A nanobody against the phosphocarrier protein HPr

Target, HPr from Desulfovibrionaceae: MNSQATRHEDSGEPPAVLRHVCVLDEMGLHARPAARLAQEAQKFSADIRLVSGKQEVDAKSILDILTLAVGNGAKVAIKAVGEDAEEAIEHLERLFRNKFQED

Starting nanobody: QVQLQESGGGLVQAGGSLRLSCAASERIDGNYIIGWFRQGPGKEREFAAAISWDFGFPYYADSVKGRFTISRDNDKNTVYLQMNSLKPDDTAVYYCAAVDPTYTVYVNRPKYYDYWGQGTQVTVSS

Backbone model:
Amino acid sequence: MNSQATRHEDSGEPPAVLRHVCVLDEMGLHARPAARLAQEAQKFSADIRLVSGKQEVDAKSILDILTLAVGNGAKVAIKAVGEDAEEAIEHLERLFRNKFQED
Amino acid sequence: QVQLQESGGGLVQAGGSLRLSCAASERIDGNYIIGWFRQGPGKEREFAAAISWDFGFPYYADSVKGRFTISRDNDKNTVYLQMNSLKPDDTAVYYCAAVDPTYTVYVNRPKYYDYWGQGTQVTVSS
Repeated sequence: MNSQATRHEDSGEPPAVLRHVCVLDEMGLHARPAARLAQEAQKFSADIRLVSGKQEVDAKSILDILTLAVGNGAKVAIKAVGEDAEEAIEHLERLFRNKFQED
Repeated sequence: QVQLQESGGGLVQAGGSLRLSCAASERIDGNYIIGWFRQGPGKEREFAAAISWDFGFPYYADSVKGRFTISRDNDKNTVYLQMNSLKPDDTAVYYCAAVDPTYTVYVNRPKYYDYWGQGTQVTVSS
């Protein structure tokens, strides 16, 4: 097994990083949580996607997030590719866990 | 807890096809990611493909895109790797692996996968 090295293998393709989250907000990913999610995702250079079913949208776009139309209790995957992908996913997972409320 | 068993390996001529299967001994549904890794002679284990069980969303290494297709059969608790247009460089032991991503995982890194099969040999002759 590979015992260490950088965050990325030198394969020519950056690795996909993934984590499952749940939408805990009672009204789902409506305009306010969508805006907060996009704003926080924009702090990272990684390409960040939200995946629900076979639909995948840009997590940095409020409009794209809203088209996902996920409600309370929905299971969503956060997928990220880039140097800061792991940090991005962990940051965004905290937002989902805290129902997009202030820290 | 989860035991994985690969099958479908063998000898095939270049340009040919094989389908590998990965069957789980216990139910592995829900959040799991199932991946295929391969290890050629004198090489480290490398990523080939993975699929998210709940979402059915596939991931591929660049070296196999367009030639390999990963899929799943929920009823049989089995993941398939359809390998087309095989090349001698595809010669390897192919391993099936699984992880429950309750933590952040890199889908193409073997160290994040908790369960592994014993491997099946694929040999592609020129």

The site lay mainly on the target's β-strands, taking in A16 to H20, S52 and K75 to K79, with helix residue E86 to one side. The nanobody's CDR3 ran alongside the target's A16 to R19, making backbone hydrogen bonds, while CDR1 and CDR2 rested against neighbouring side chains. Residues are numbered sequentially along each chain, not by an antibody scheme. All structures and changes in binding described here were computed, not measured. Each step altered the working design, meaning the best one up to that point.

Step 1. Three substitutions came together: N31S in CDR1, and P101A and Y103T in CDR3. N31 had lain against the target's H20 and hydrogen-bonded to it, P101 had rested on L18 and H20, and Y103 had grazed L18 and R19. Predicted affinity was far higher, and this became the working design. A101 kept proline's contacts and added a backbone-to-backbone hydrogen bond with the target's H20, while S31 and T103 made only glancing contact. The binder's F57 also left the target's E56 and reached L18, V51 and A77. Alanine has the backbone NH that proline lacks, which plausibly extended the strand pairing, although no substitution was tested alone.

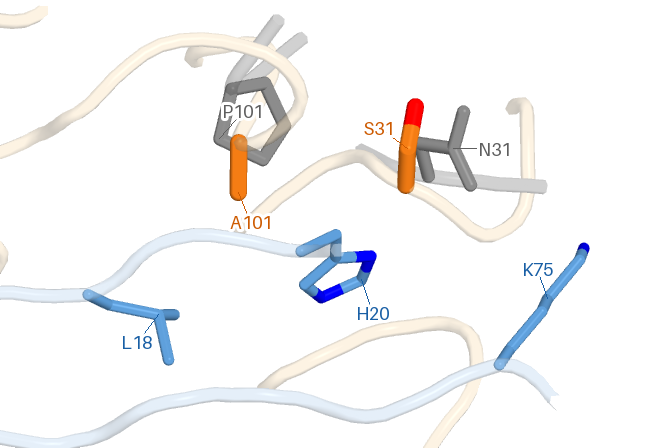
P101A and N31S near the target's L18, H20 and K75, with old side chains gray, new ones orange and target residues blue. In every panel, a dashed line is a polar contact in that particular model; only those that persist from model to model count as bonds in the text.

Step 2. S31R, F57P and R109K touched all three CDRs. S31 had brushed the target's H20, F57 had covered L18, V51, A77 and K79, and R109 had hydrogen-bonded to the backbone of E13. The combination was expected to hurt badly and was dropped. No reliable bound arrangement emerged. Replacing an aromatic ring with proline may have uncovered a hydrophobic patch and distorted CDR2, but the other substitutions could share the blame.

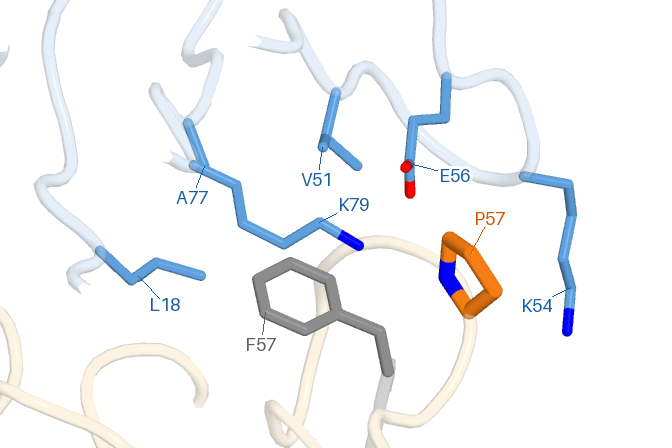
F57P with the target's L18, V51, A77 and K79.

Step 3. I33M altered a CDR1 residue that sat against the target's L18. Predicted affinity fell sharply, so isoleucine stayed. The variant could not be placed on the target with confidence. Since methionine is also hydrophobic, shape probably mattered: a compact, branched side chain may fit here better than a long, flexible one.

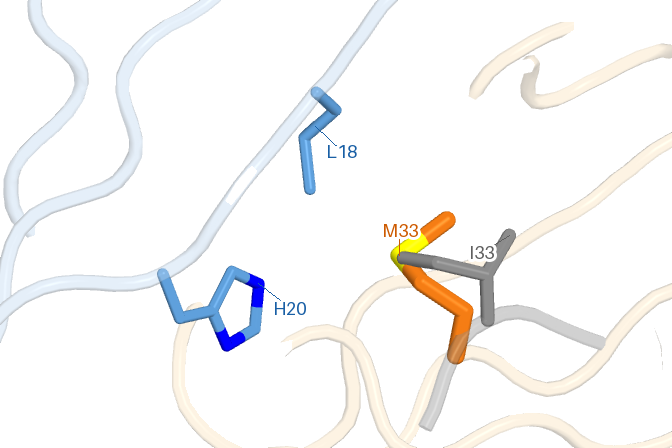
I33M beside the target's L18 and H20.

Step 4. R109L replaced the CDR3 arginine that hydrogen-bonded to the backbone of the target's E13. This was expected to hurt greatly, and the working design was unchanged. The modelled complex was too uncertain to show new contacts. Leucine has neither a positive charge nor a side-chain hydrogen-bond donor, so it was probably a poor partner for this acidic target loop.

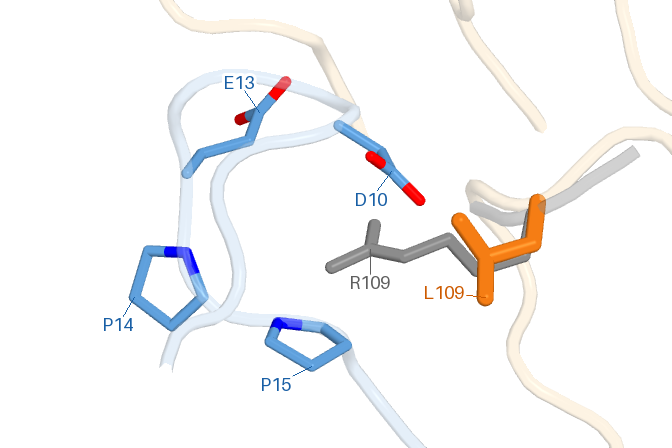
R109L near the target's D10, E13, P14 and P15.

Step 5. Y106T shortened a CDR3 side chain that had lain against the target's P15, V17 and E86 and hydrogen-bonded to E86. Predicted affinity was higher, and T106 joined the working design. Threonine touched only P15, so the contacts alone did not explain the gain. One possibility is that threonine, a β-branched residue that favours extended backbones, suited the stretch between the binder's strand-pairing V105 and V107.

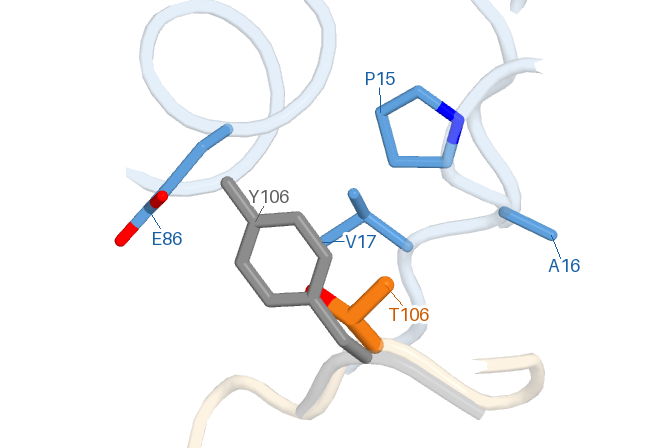
Y106T with the target's P15, A16, V17 and E86.

Step 6. Y112Q changed a residue late in CDR3 that had no persistent contact with the target. The result was a much lower predicted affinity, and tyrosine was retained. Glutamine made no lasting contact either, but other residues shifted. The binder's F57 lost the target's L18 and A77, and A101 lost L18, while T106 gained V17 and V107 gained A16. The tyrosine may have supported the fold of CDR3, in which case its effect on the interface was indirect.

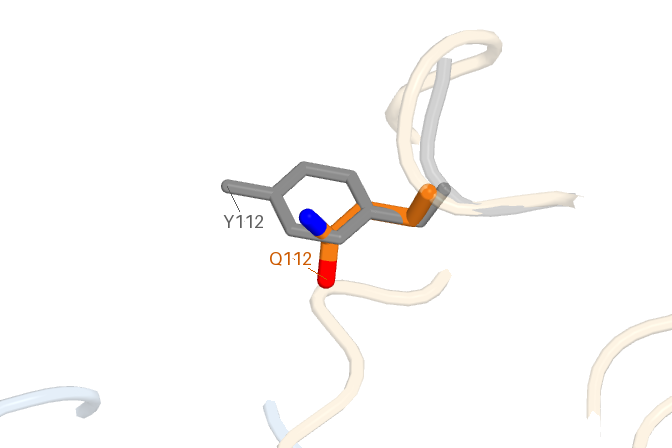
Y112Q, with no target residue close enough to be drawn.

Step 7. G30S added a small side chain in CDR1, where glycine had only skimmed the target's H20. Predicted affinity was essentially unchanged, and the substitution was not adopted. Serine lightly touched H20 and K75, which suggested a position at the rim with room for a hydroxyl but little for it to do.

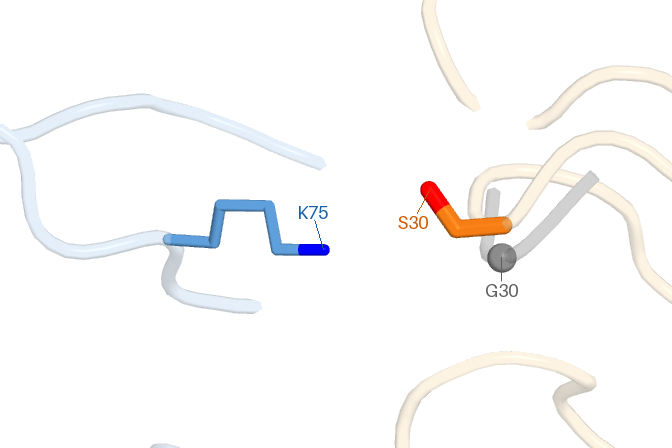
G30S near the target's K75.

Step 8. F55Y in CDR2 was combined with V107P and N108R in CDR3. F55 had nestled among the target's H20, V51, S52, K75, V76 and A77. V107 had paired its backbone with A16 and touched L18, while N108 had hydrogen-bonded to the backbones of P14 and A16 and lain against P15 and A16. Together these substitutions were expected to hurt severely, and none was kept. No dependable complex was obtained. Proline may have broken the strand pairing, arginine may have been too long to replace asparagine's bonds, and tyrosine's hydroxyl may have lacked room; the effects could not be separated.

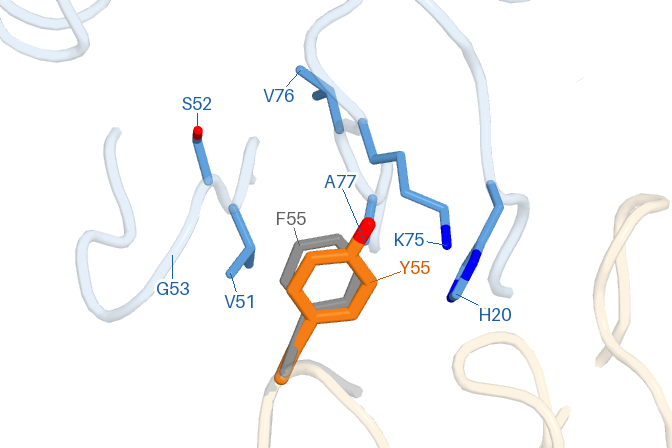
F55Y laid onto the earlier design's pose, among the target's H20, V51, S52, K75, V76 and A77.

Step 9. T102S removed a methyl group from a CDR3 residue whose backbone hydrogen-bonded to the target's R19. It was expected neither to help nor to hurt, and threonine remained. Serine made the same bond, as one would anticipate for an interaction carried by the main chain.

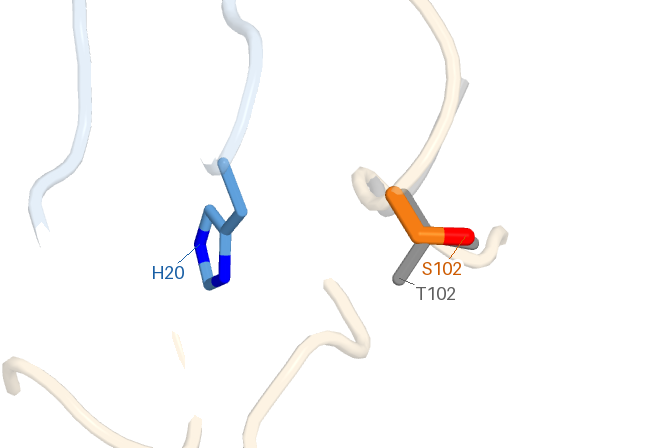
T102S near the target's H20.

Step 10. A101T, T102W and T103Q rewrote consecutive CDR3 positions. A101 had touched the target's L18 and H20 and paired with the H20 backbone, T102 had bonded through its backbone to R19, and T103 had grazed L18 and R19. Predicted affinity stayed about level, so the working design stood. Both backbone bonds survived. T101 traded its packing against H20 for another hydrogen bond to it, W102 spread over the target's H20, V21 and K75, and Q103 remained peripheral. Among smaller shifts, the binder's V105 lost its packing against L18. This stretch seemed to accept varied side chains while its backbone bonds held, though offsetting effects were possible.

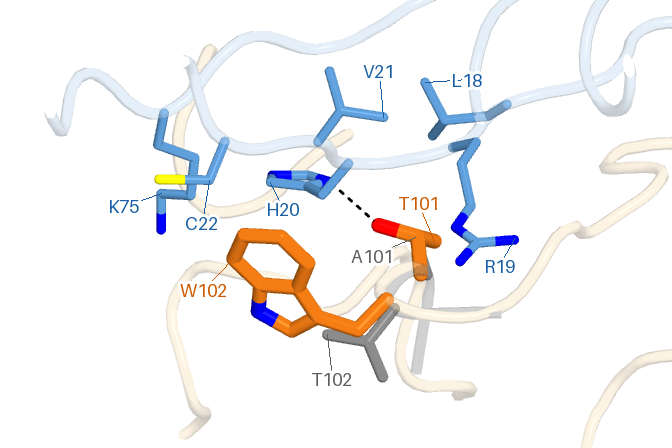
A101T and T102W with the target's L18, R19, H20, V21 and K75.

Step 11. S31Y and I33D in CDR1 accompanied D54Y in CDR2. S31 had been at the edge of the target's H20, I33 had leaned on L18, and D54 had formed a salt bridge with K75. Predicted affinity dropped steeply, and the variant was set aside. Its position on the target was unresolved. Putting a charge against leucine and removing the lysine's acidic partner were both plausible costs, and the bulkier residue 31 may have contributed.

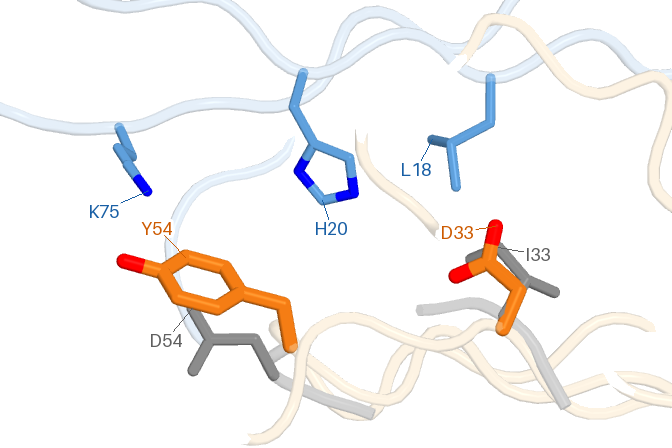
D54Y and I33D near the target's L18, H20 and K75.

Step 12. F55Y appeared again, now with V105I and K111H in CDR3. F55 had occupied the patch around the target's H20, V51 and A77, V105 had touched L18 and paired with its backbone, and K111 had no regular target partner. This set was expected to hurt considerably and was not carried forward. Again there was no trustworthy placement. Its sharing F55Y with step 8 cast suspicion on the added hydroxyl, but that substitution was never tried by itself.

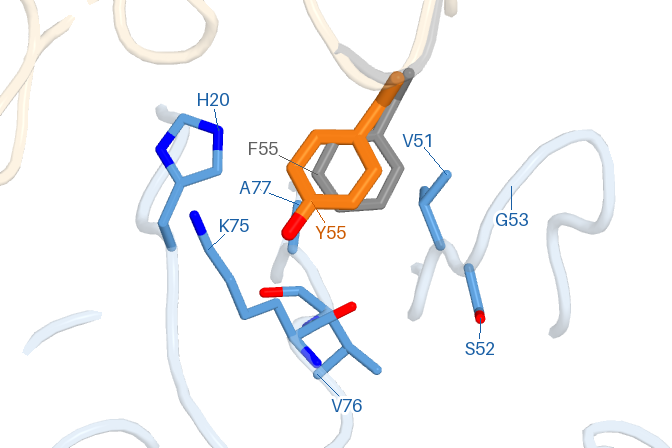
F55Y with the target's H20, V51, S52, G53, K75 and A77.

Step 13. D54E lengthened the CDR2 side chain that formed the salt bridge with the target's K75. There was no appreciable change in predicted affinity, and aspartate was kept. Glutamate preserved the bridge and also lay against the lysine, while the binder's F55 gained contact with the target's G53. The flexible lysine could apparently meet an acid of either length.

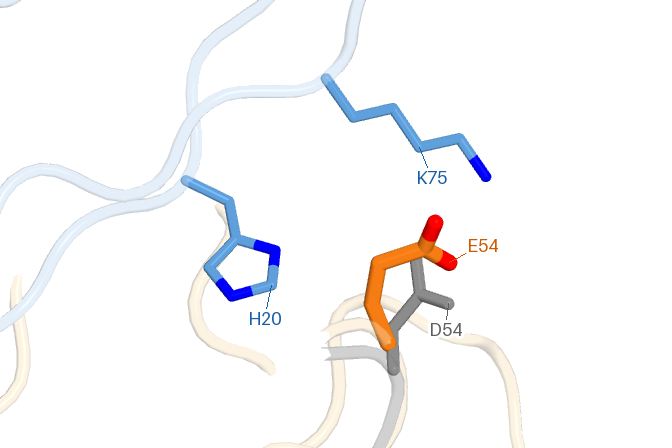
D54E beside the target's H20 and K75.

Step 14. D54N, F55L and F57N all fell in CDR2. D54 had paired with the target's K75, and the two phenylalanines had covered the strand surface from L18 and H20 across to V51 and A77. Predicted affinity was far lower, leaving the working design in place. N54 lost steady contact, L55 reached only the target's V51, and N57 hydrogen-bonded to E56 instead of covering the patch. The binder's A101 also lost its backbone bond with H20. New contacts from the binder's T106 and V107 did not compensate, probably because so much hydrophobic coverage had gone along with the salt bridge.

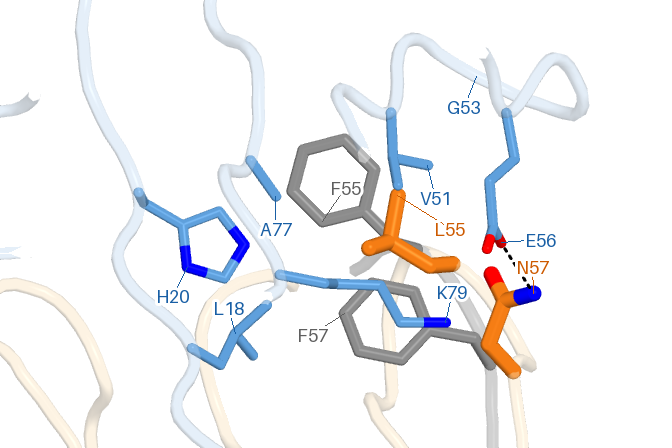
F55L and F57N with the target's L18, H20, V51, E56, A77 and K79.

Step 15. F57H in CDR2 came with V105Y and V107R in CDR3. All three original side chains had touched the target's L18; F57 also reached V51, A77 and K79, and the valines paired with the backbones of L18 and A16. The substitutions were expected to hurt a great deal and were discarded. The modelling settled on no convincing complex. Larger or more polar side chains probably disrupted the hydrophobic cluster around L18, though no single one could be blamed.

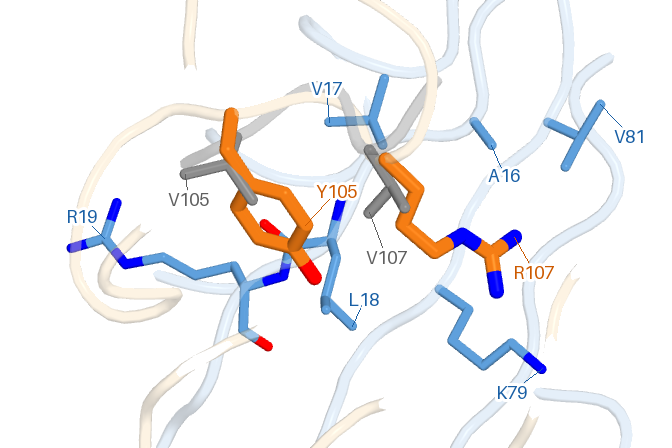
V105Y and V107R laid onto the earlier design's pose, beside the target's A16, V17, L18, R19 and K79.

Step 16. S31V in CDR1 was joined by S52T and F57R in CDR2. The binder's S31 and S52 had each just reached the target's H20, whereas F57 had rested on L18, V51, A77 and K79. A large fall in predicted affinity followed, and the working design was retained. How the variant would sit was unclear. Arginine on a largely nonpolar patch, close to the target's positive K79, was a likely liability, although the other substitutions were not cleared.

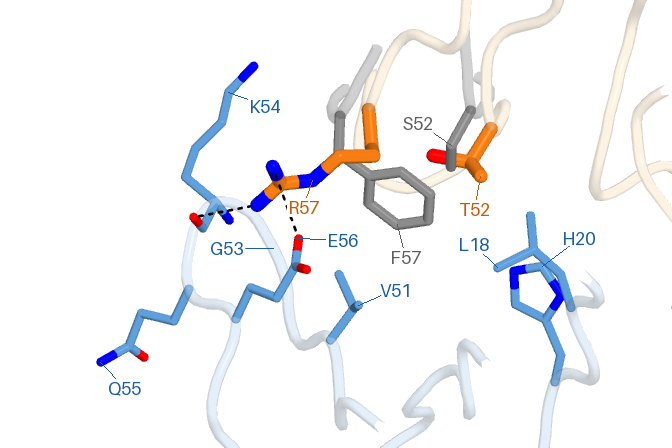
F57R and S52T near the target's L18, H20, V51 and E56.

Step 17. F57W enlarged the CDR2 ring that covered the target's L18, V51, A77 and K79. Predicted affinity was much lower, so phenylalanine stayed. Tryptophan touched the same residues, but the binder's F55 lost the target's K75, Y59 lost K79 and D62 lost E13. Meanwhile the binder's T104 gained I89, and T106 gained V17 and E86. The larger ring may have pushed the nanobody into a less favourable seating, suggesting that size mattered here as well as hydrophobicity.

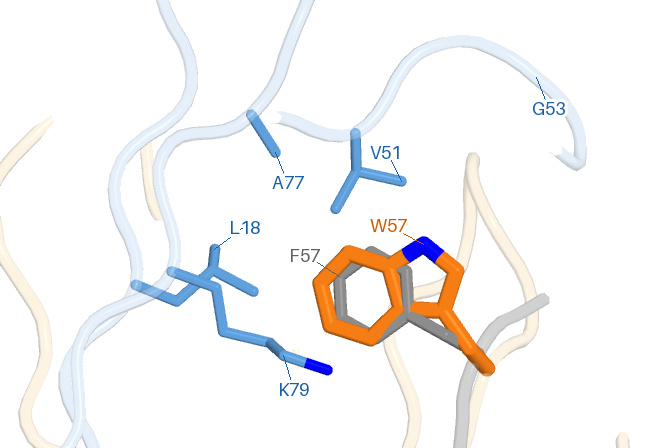
F57W with the target's L18, V51, G53, A77 and K79.

The best design overall was the one reached in step 5, carrying N31S, P101A, Y103T and Y106T. Its interface was modelled with confidence, and its predicted affinity was far higher than that of the starting nanobody.

Final nanobody: QVQLQESGGGLVQAGGSLRLSCAASERIDGSYIIGWFRQGPGKEREFAAAISWDFGFPYYADSVKGRFTISRDNDKNTVYLQMNSLKPDDTAVYYCAAVDATTTVTVNRPKYYDYWGQGTQVTVSS

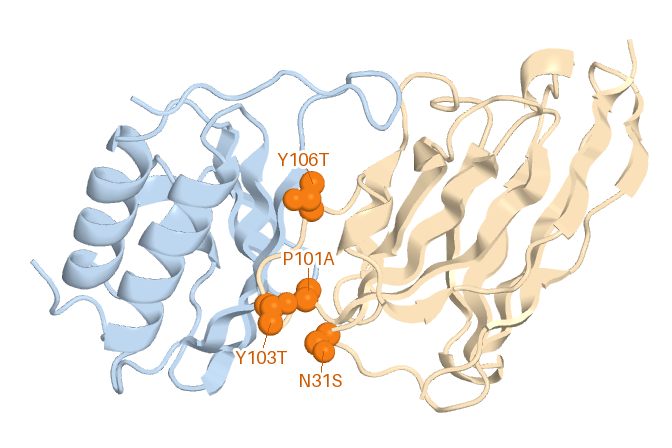
The whole final complex, with the target pale blue, the binder pale orange and the side chains that differ from the start as orange spheres.

For this target, the predictions favoured a CDR3 that paired with the exposed strand, with binder residues 101, 105 and 107 bonding to the backbones of the target's H20, L18 and A16. That argued for avoiding proline at those positions. Alanine or threonine served at 101, valine served at 105 and 107, and threonine was preferred to tyrosine at 106. Binder positions 30, 102 and 103 tolerated the alternatives tried in an otherwise intact interface, without a gain.

The predictions also favoured close-fitting hydrophobic side chains around the target's L18, V51 and A77: isoleucine at binder position 33 and phenylalanine at 55 and 57. Even methionine at 33 or tryptophan at 57 was expected to hurt, and polar replacements appeared only in combinations with much lower predicted affinity.

At the edges, the favoured pattern was an acid at binder position 54 for the target's K75, asparagine at 108 for the P14 and A16 backbones, and arginine at 109, which in the final model formed a salt bridge with the target's D10 as well as its bond to the E13 backbone. Leucine was disfavoured at 109, and the binder's Y112 was best left in place despite having no steady contact with the target.